# Design review: an antibody Fv against an AraC family ligand binding domain

The target was an AraC family ligand binding domain-containing protein from Alcaligenaceae.

Target sequence: MNDLTMLPRHLTVVLDEDVLSVPARPEASTGRLETQMFLASGADGENTAMKAHYGAGVWSQWHSHPLGQILYILSGVCRVQREGGGVFYARAGDVVWLAPDETHRHGADEGGPMSYLSIQGVLGGEHALWAGQRCGTSRGAGPS

Starting Fv, numbered sequentially along each chain: VH: EVQLVESGGGLVQPGGSLRLSCAASGFIRDRITISWVRQAPGKGLEWVSVITLNGQLLYADSVKGRFTISRHNSKNTLYLQMNSLRAEDTAVYYCARQGKDDSVWGQGTTVTVSS VL: DIVMTQSPSFLSASVGDRVTITCRASQGLYDFLAWYQQKPGKAPKLLIYAASNLQSGVPSRFSGSGSGTEFTLTISSLQPEDFATYYCQQLYDPYKMTFGQGTKLEIK

Backbone model:
């Protein structure tokens, strides 16, 4: 009956060992990418939290986040690029801010794998808008 | 450390119903992914159903519409309600908790569907 | 749906032999494949995760390799406790634990 996912109403611990690492769809990246969804929500204004694990040199597809995105680099060296801009690098311990609706991609440097924690808010039922959506929601690269 | 114990297996006639339980012991956790996997006598492993840590329910085509996975709130227990049972549902039923890169299995409970 | 096909279905070998079991997937999985061992009357035990990562406590004589659609489990020198049935499982859609049909390894 109620399909809307919401954050837990009380203090909650989500153990890393309990969160499946699932592969991203093949068209979402240039290579091996897997994600762990720690906190999921479809409710506007709530934060989602996930880890992403990139193989060396792998890039995500172009996408955007309606309320922006914070990346905290857990290991390796992250490459990040906004549409029309140059590539910036972040390493373990660094923070990346991606502004609301800013089309971007991120991935691992060629030298090795990379993992980050990401935090992104929900708006319109979505925390991310990927390539292949209609114009009103296609703020990223083309279809994948 | 999570340990899983299945129960509720038994002998049932075709067309009957049975409810299996999977009790998790150790730390009480409500954010885990648990699957049901079955194995018919002398046969291989067959995935049946899963409830994900975010509450998504999935079923194998062979059981969809007949089996229902559920979780009773505040009990560290998951259920598999099996209706309209058929002879081919005869199997040992395992529950398995799926973690980041590991899985933990119970010892299984036997369901026999026979006239 | 992903279909997993193991080869051979049954294998007879002696203690000390090197054995190889192959798993083929109906679509590319990258390295998202696991191997399990099951002894009669027991639950399956995970041996290898993500094609080649040996689980803690699993003897080093077990190894896994492959990517895409072709994967191999190798036991370099069989021990008496290794006679069992082996299953591959795709991890590409890990919520649907799709298994191969199994390979029964028997003592010659």
């Amino acid at each position: 009956m109620n399909d809307l996912t919401m954050l837990p109403r009380h203090l909650t611990v989500v153990l890393d060992e309990d969160v499946l690492s699932v592969p991203a769809r093949p068209e979402a990246s240039t290579g091996r990418l897997e994600t762990q969804m720690f906190l999921a929500s479809g409710a506007d204004g709530e934060n989602t939290a996930m880890k992403a694990h990139y193989g060396a040199g792998v890039w995500s597809q172009w996408h955007s986040h309606p309320l922006g995105q914070i990346l905290y680099i857990l290991s390796g060296v992250c490459r990040v690029q906004r549409e029309g801009g140059g590539v910036f690098y972040a390493r373990a311990g660094d923070v990346v801010w991606l502004a609301p609706d800013e089309t971007h991609r991120h991935g691992a440097d060629e030298g090795g794998p990379m993992s980050y924690l990401s935090i992104q808010g929900v708006l319109g039922g979505e925390h991310a808008l990927w390539a292949g959506q209609r114009c009103g929601t296609s703020r990223g690269a083309g279809p994948s | 450390e999570v340990q899983l114990v299945e129960s509720g297996g038994g002998l049932v006639q075709p067309g009957g119903s049975l409810r299996l339980s999977c009790a998790a012991s150790g730390f009480i956790r409500d954010r885990i992914t648990i699957s049901w996997v079955r194995q018919a006598p002398g046969k291989g492993l067959e995935w049946v159903s899963v409830i994900t840590l975010n509450g998504q329910l999935l079923y194998a085509d062979s059981v969809k519409g007949r089996f229902t996975i559920s979780r009773h709130n505040s009990k560290n227990t998951l259920y598999l309600q099996m209706n309209s049972l058929r002879a081919e549902d005869t199997a040992v039923y395992y529950c398995a908790r799926q973690g980041k890169d590991d899985s933990v299995w119970g010892q299984g409970t036997t369901v026999t569907v026979s006239s | 749906d992903i279909v997993m096909t193991q080869s051979p279905s049954f294998l007879s070998a002696s203690v000390g032999d090197r054995v190889t079991i192959t798993c083929r997937a109906s679509q590319g999985l990258y390295d998202f494949l696991a191997w399990y061992q099951q002894k009669p009357g027991k639950a399956p035990k995970l041996l290898i995760y993500a094609a080649s990562n040996l689980q803690s406590g699993v003897p080093s004589r077990f190894s896994g390799s492959g990517s895409g659609t072709e994967f191999t489990l190798t036991i370099s020198s069989l021990q008496p406790e290794d006679f069992a049935t082996y299953y591959c499982q795709q991890l590409y859609d890990p919520y649907k634990m799709t298994f191969g049909q199994g390979t029964k390894l028997e003592i010659k």

All structures and outcomes here were predicted rather than measured, and real binding may differ.

## The light chain around target Pro23

The first mutant put valine in place of L:Ala50 and asparagine in place of L:Tyr92 (H: and L: mark the binder's heavy and light chains; target residues have no prefix). The alanine had grazed Arg32, and the tyrosine had rested against Pro23 and Pro26. With this pair, predicted binding got far worse than in the starting design, and no reliable pose emerged. Aromatic rings stack well on prolines, so losing the ring may have hurt, though the valine could also have been responsible.

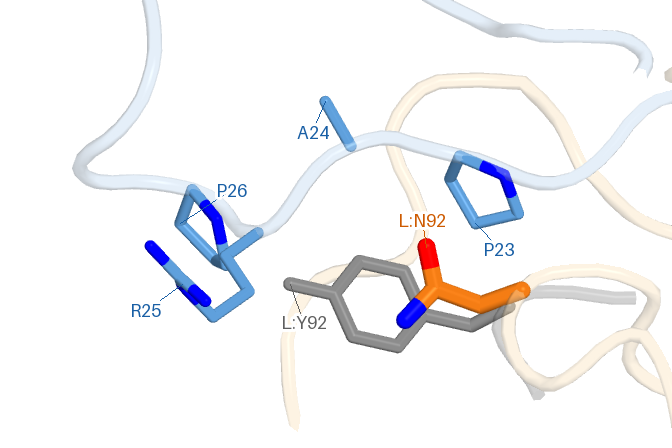
Asparagine in place of L:Tyr92, overlaid on the earlier pose, with the old side chain gray, the new one orange and target Pro23 to Pro26 blue. Here and below, any dashes link polar atoms that lie close in one sampled model; some don't hold up in repeat predictions, and the text doesn't count them.

Next came isoleucine in place of L:Leu91, which had skimmed Pro23, and lysine in place of L:Pro94, which had lain against Leu20, Val22 and Pro23. Versus the running best, still the starting design, this mutant was predicted to bind far worse. It could not be placed with confidence. A charged lysine probably suited that nonpolar patch poorly, but neither replacement was tested alone.

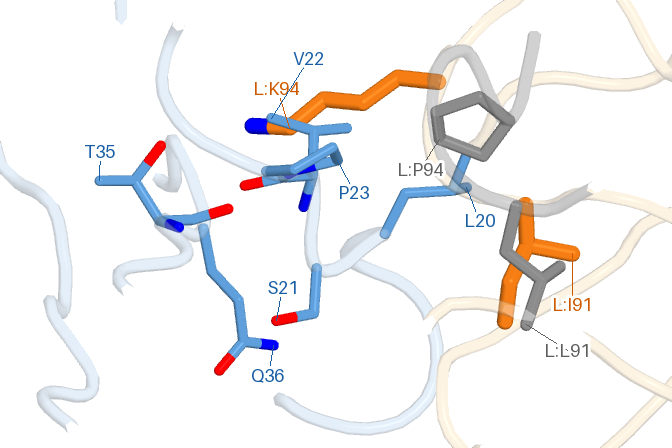
Lysine in place of L:Pro94 and isoleucine in place of L:Leu91, overlaid on the earlier pose near target Leu20 to Pro23.

## Around target Asp18 and Leu20

Glutamine went in place of H:Gly99, which had only brushed the stretch from Glu17 to Leu20. For this mutant, modelled binding improved, and it became the running best. The glutamine hydrogen-bonded to Asp18, and H:Asn54 gained a hydrogen bond to the Ala40 backbone. These gains apparently outweighed the loss of the H:Arg29 salt bridge to Glu17, the H:Arg97 hydrogen bond to the Glu17 backbone and the H:Lys100 contact with Gln36.

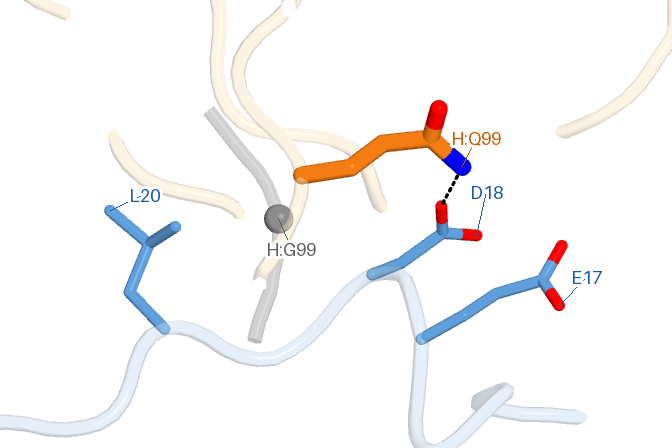
Glutamine in place of H:Gly99, with target Glu17, Asp18 and Leu20.

Threonine in place of H:Ile32 was paired with histidine in place of H:Asp101. The isoleucine had pressed against Asp18, while the aspartate had no lasting target contact. Owing to the pair, the modelled complex strengthened, and both replacements joined H:Gln99 in the running best. The threonine hardly reached Asp18, the histidine found no steady partner, and H:Arg29 lost Leu15, so the contacts did not explain the gain. Removing a greasy group beside Asp18, or a negative charge from a loop facing acidic residues, may have helped.

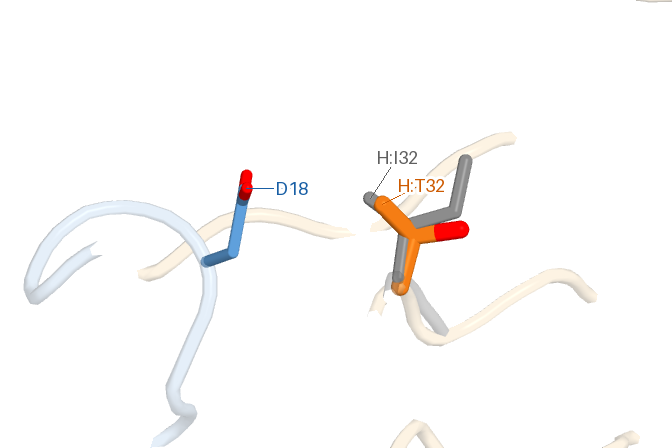
Threonine in place of H:Ile32, with target Asp18.

Valines went in place of H:Gln98, which had leaned on Leu20, and H:Ser103, which had no regular partner on the target. With these replacements made, the running best was expected to remain by far the better binder. No dependable pose was found. Valine branches close to the backbone and might have distorted CDR-H3 at either position.

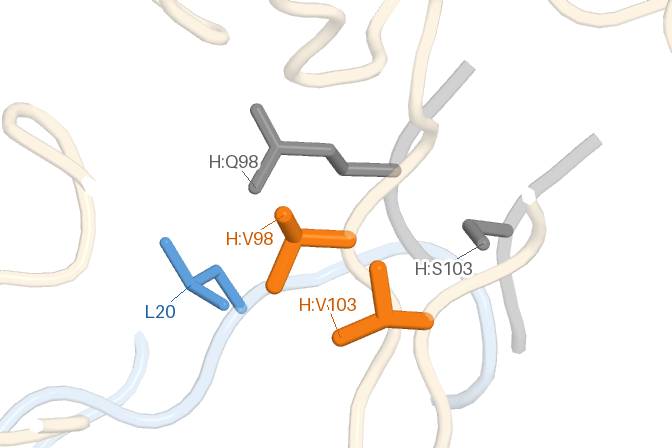
Valines in place of H:Gln98 and H:Ser103, with target Leu20.

Arginine was tried in place of L:Lys96, which had made no sustained contact with the target. The prediction classed this mutant as affinity-neutral, and it was not kept. Arginine likewise found no partner, so exchanging one positive side chain for another presumably changed little.

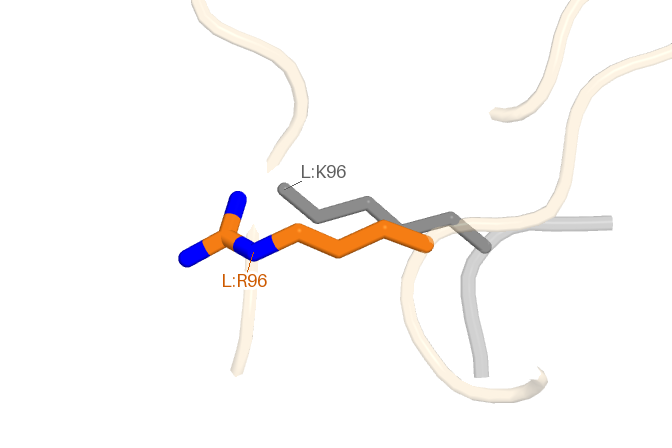
Arginine in place of L:Lys96, with no target residue near enough to draw.

## CDR-H1 and the heavy-chain side of Leu20

Alanine went in place of H:Arg31, which in the running best lay across Pro8, Thr12 and Val14. When it came to this replacement, predicted binding stayed about where it was, and the arginine was retained. Alanine held only Val14, while H:Arg29 regained Leu15. The long side chain and its charge therefore seemed dispensable.

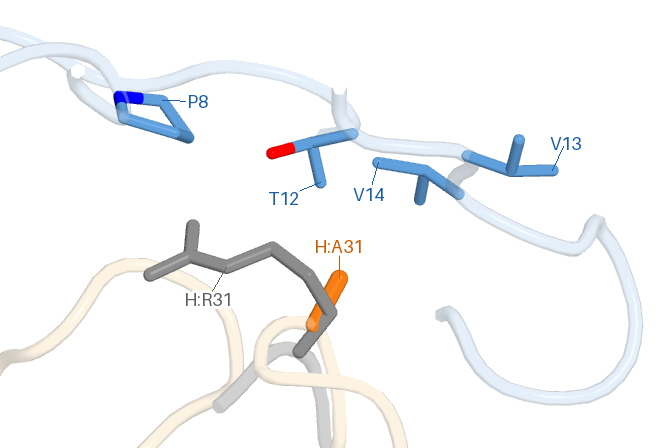
Alanine in place of H:Arg31, with target Pro8 and Thr12 to Val14.

Another mutant had methionine in place of H:Gln98, the neighbor of Leu20. Versus the running best, it was computed to bind about equally well and was not adopted. Methionine kept the Leu20 contact, suggesting that a flexible side chain of similar length served as well as the amide.

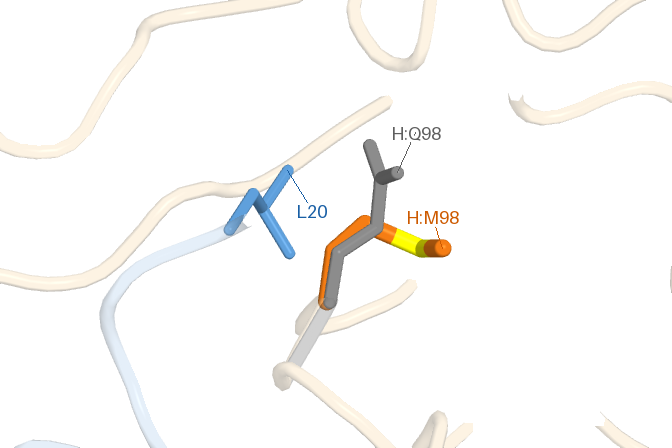
Methionine in place of H:Gln98, with target Leu20.

Isoleucines went in place of H:Phe27, which had no stable target contact, and H:Thr33, which had just reached Leu20. For this mutant, predicted binding deteriorated sharply, and no trustworthy pose remained. Such sparse original contacts did not account for the drop; altered packing within CDR-H1 was one possibility.

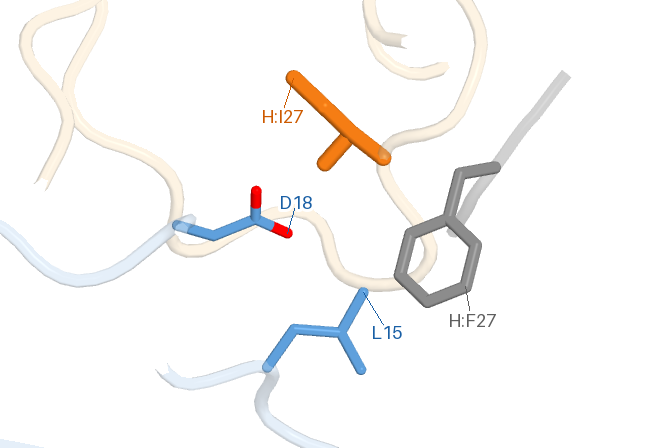
Isoleucine in place of H:Phe27, with target Leu15 and Asp18.

## CDR-L1 at target Arg32 and Glu34, with the heavy-chain loops

Glutamine in place of H:Arg31 came with proline in place of L:Tyr30. The arginine had covered Pro8, Thr12 and Val14, and the tyrosine had lain against Arg32. Owing to these replacements, the complex was predicted to weaken greatly, and its arrangement was uncertain. Since alanine had been tolerated at H:31, suspicion fell more on the proline, which removed a ring and would have constrained the backbone.

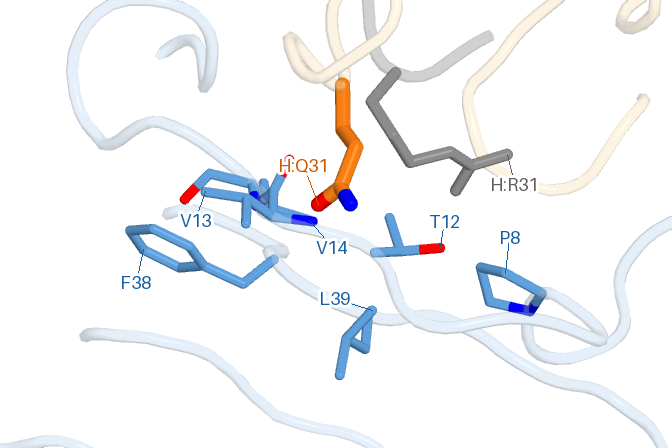
Glutamine in place of H:Arg31, overlaid on the earlier pose near target Pro8, Thr12 and Val14.

Asparagine went in place of H:Gln99, the hydrogen-bond partner of Asp18, and glycine in place of L:Asp31, the salt-bridge partner of Arg32. With both made, the running best was expected to be much the stronger binder. The mutant had no convincing pose. The shorter amide may have fallen short of Asp18, and glycine could not form the salt bridge, but the effects were not separated.

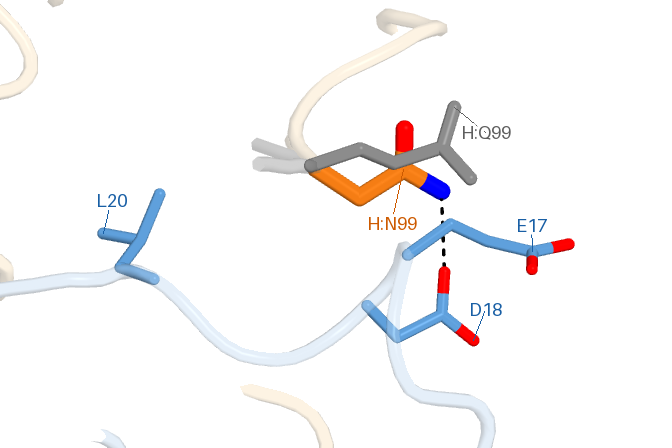
Asparagine in place of H:Gln99, with target Glu17, Asp18 and Leu20.

Valine in place of H:Phe27 accompanied glutamine in place of L:Phe32. Only the light-chain ring had steadily touched the target, at Ser21, Pro23 and Glu34. The prediction classed the mutant as affinity-reducing. Glutamine hydrogen-bonded to Glu34, valine made no lasting contact, L:Pro94 lost Val22, and H:Arg29 picked up Leu15. The new bond may have been poor compensation for the ring's broad packing, although a change within CDR-H1 could have contributed.

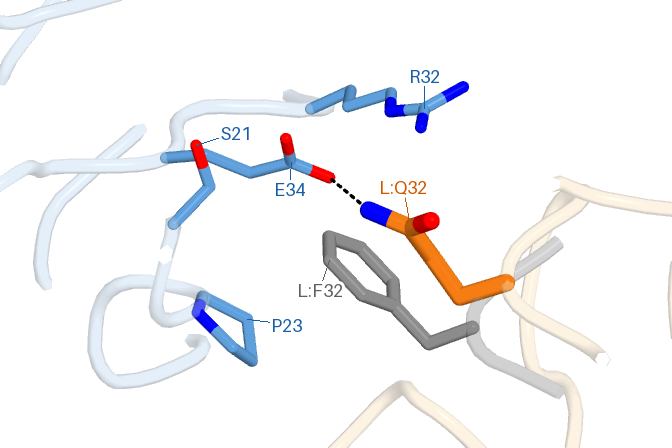
Glutamine in place of L:Phe32, with target Ser21, Pro23, Arg32 and Glu34.

Isoleucine went in place of L:Tyr30, which had rested on Arg32, and arginine in place of L:Tyr95, which had covered Leu20 and Val22. With this pair, modelled binding got far worse. Isoleucine only grazed Pro23 and Arg32, and arginine had no steady partner. The heavy-chain contacts also shifted: H:Thr32 and H:Thr33 settled against Asp18 and Leu20, H:Arg31 traded Thr12 for a hydrogen bond to the Met37 backbone, and H:Asn54 lost its Met37 bond and Ala40 packing. Lost aromatic contact at either replaced position was a plausible cause.

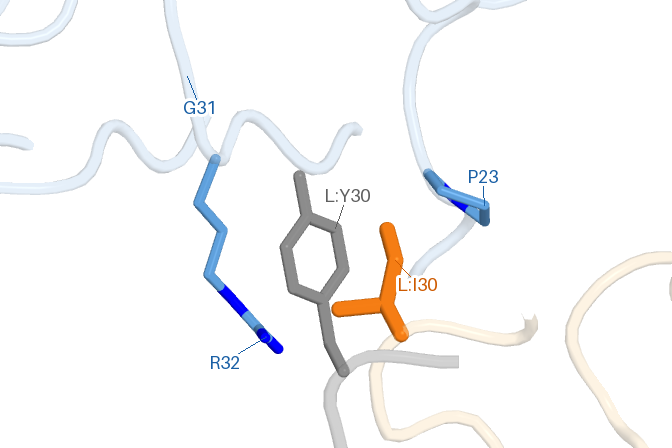
Isoleucine in place of L:Tyr30, with target Pro23, Gly31 and Arg32.

Glutamine in place of H:Asn54 was combined with asparagine in place of L:Tyr30. H:Asn54 had hydrogen-bonded to the Met37 and Ala40 backbones and nestled against Ala40, while the tyrosine had met Arg32. Versus the running best, the mutant was predicted to bind far worse. Glutamine touched Met37 and Ala40 but bonded only to Met37, and L:Asn30 scarcely reached Pro23 and Arg32. H:Leu53 gained contact with Asp18, and L:Asp31 came close to the like-charged Glu34. The missing bond, the missing ring and repulsion could each have mattered.

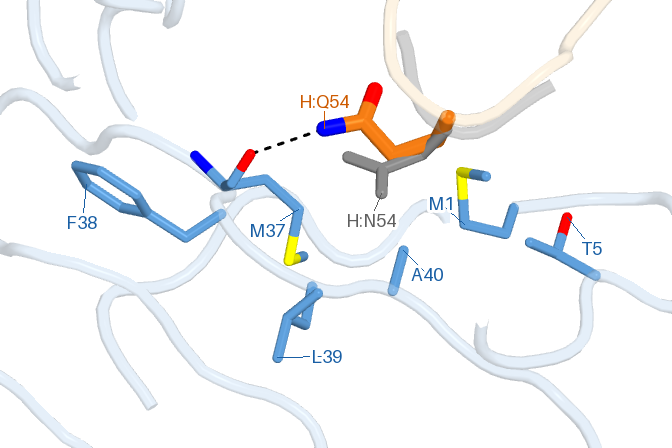
Glutamine in place of H:Asn54, with target Thr5 and Met37 to Ala40.

## CDR-L3 and the heavy-chain rim

Valine went in place of H:Gln56, which had no persistent target contact, and phenylalanine in place of L:Tyr92, which had sat on Pro23. For this mutant, predicted binding persisted essentially unchanged, and the running best stood. Valine gained no steady contact and phenylalanine kept Pro23, suggesting that the tyrosine's hydroxyl was unnecessary.

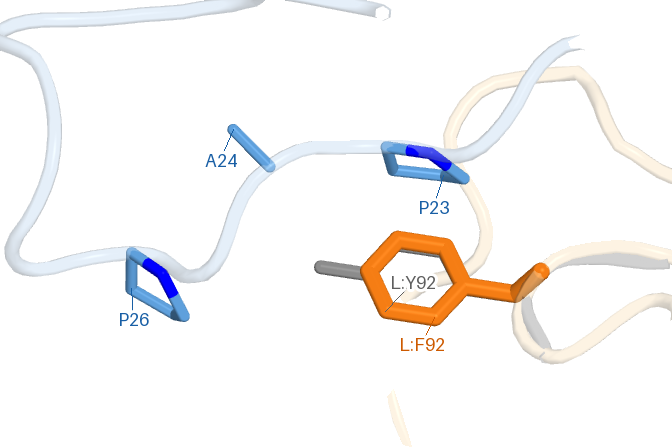
Phenylalanine in place of L:Tyr92, with target Pro23, Ala24 and Pro26.

Glycine in place of H:Arg31 came with alanine in place of H:Gly55. The arginine had spanned Pro8, Thr12 and Val14, whereas H:Gly55 had no regular target partner. Owing to the pair, the computed complex weakened. H:Gly31 merely brushed Asp18, H:Ala55 stayed unengaged, H:Leu53 gained Val14, and L:Asp31 again approached Glu34. Unlike alanine at H:31, glycine lost the Val14 contact and may have loosened the loop, but H:Ala55 might equally have strained CDR-H2.

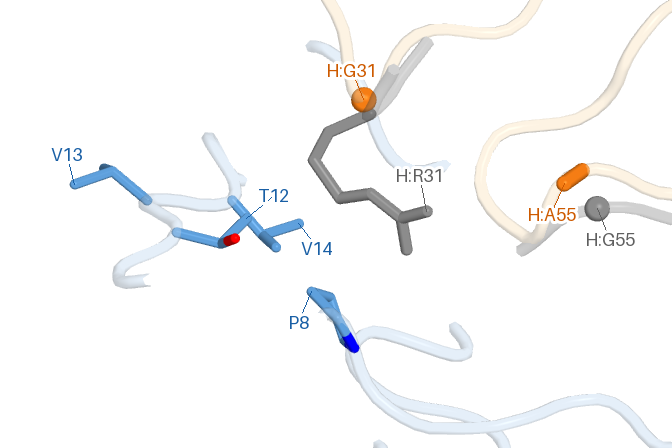
Glycine in place of H:Arg31 and alanine in place of H:Gly55, with target Pro8 and Thr12 to Val14.

Valine was tried in place of L:Pro94, which had lain against Leu20 and Val22. With that replacement made, the running best was expected to remain the better binder. Valine touched the same residues and H:Arg29 regained Leu15, so the contacts did not explain the decline. Proline's rigidity may have helped shape CDR-L3, which would also fit the earlier lysine mutant.

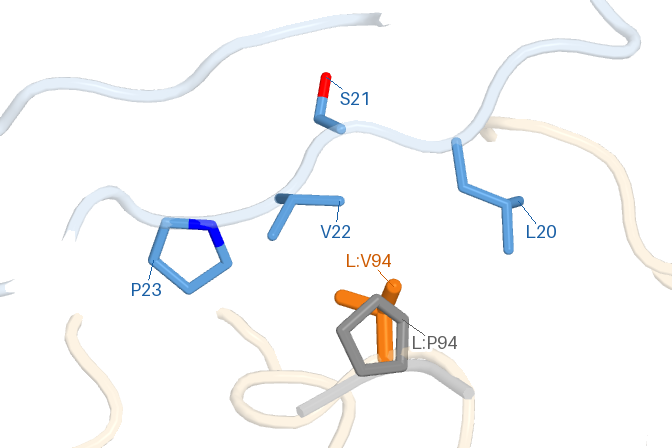
Valine in place of L:Pro94, with target Leu20 to Pro23.

## The whole interface

The best design overall carried glutamine in place of H:Gly99, threonine in place of H:Ile32 and histidine in place of H:Asp101. It was predicted to bind far better than the start, with moderate confidence in its interface.

Final sequence: VH: EVQLVESGGGLVQPGGSLRLSCAASGFIRDRTTISWVRQAPGKGLEWVSVITLNGQLLYADSVKGRFTISRHNSKNTLYLQMNSLRAEDTAVYYCARQQKHDSVWGQGTTVTVSS VL: DIVMTQSPSFLSASVGDRVTITCRASQGLYDFLAWYQQKPGKAPKLLIYAASNLQSGVPSRFSGSGSGTEFTLTISSLQPEDFATYYCQQLYDPYKMTFGQGTKLEIK

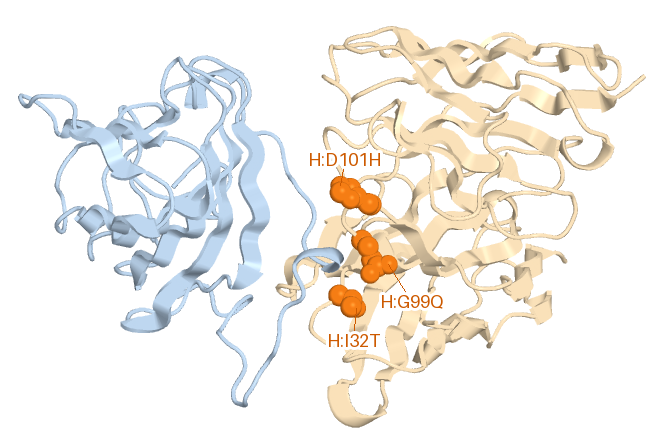
The final complex, with the target pale blue, the binder pale orange and the side chains that differ from the start as orange spheres.

The predictions favored positive charges and hydrogen-bond donors opposite the target's acidic Asp16 to Asp18: H:Arg97, H:Lys100 and H:Gln99, the only replacement shown to help on its own. H:Thr32 and H:His101 earned credit only as a pair. H:98 accepted glutamine or methionine against Leu20, and H:31 accepted arginine or alanine against Val14. H:Leu53 covered Val19, while the short amide of H:Asn54 reached the Met37 and Ala40 backbones.

On the light chain, the predictions favored rings over the largely nonpolar Leu20 to Pro23 stretch: L:Pro94, L:Tyr95, L:Phe32, and tyrosine or phenylalanine at L:92. Target Arg32 was met by the aromatic L:Tyr30 and the acidic L:Asp31. The most direct warning was against replacing L:Pro94, even with a valine that kept its contacts. Paired mutants argued, less specifically, against removing the light-chain aromatics or L:Asp31, placing positive charge against Leu20 and Val22, and introducing valine or isoleucine at H:27, H:33, H:98 or H:103.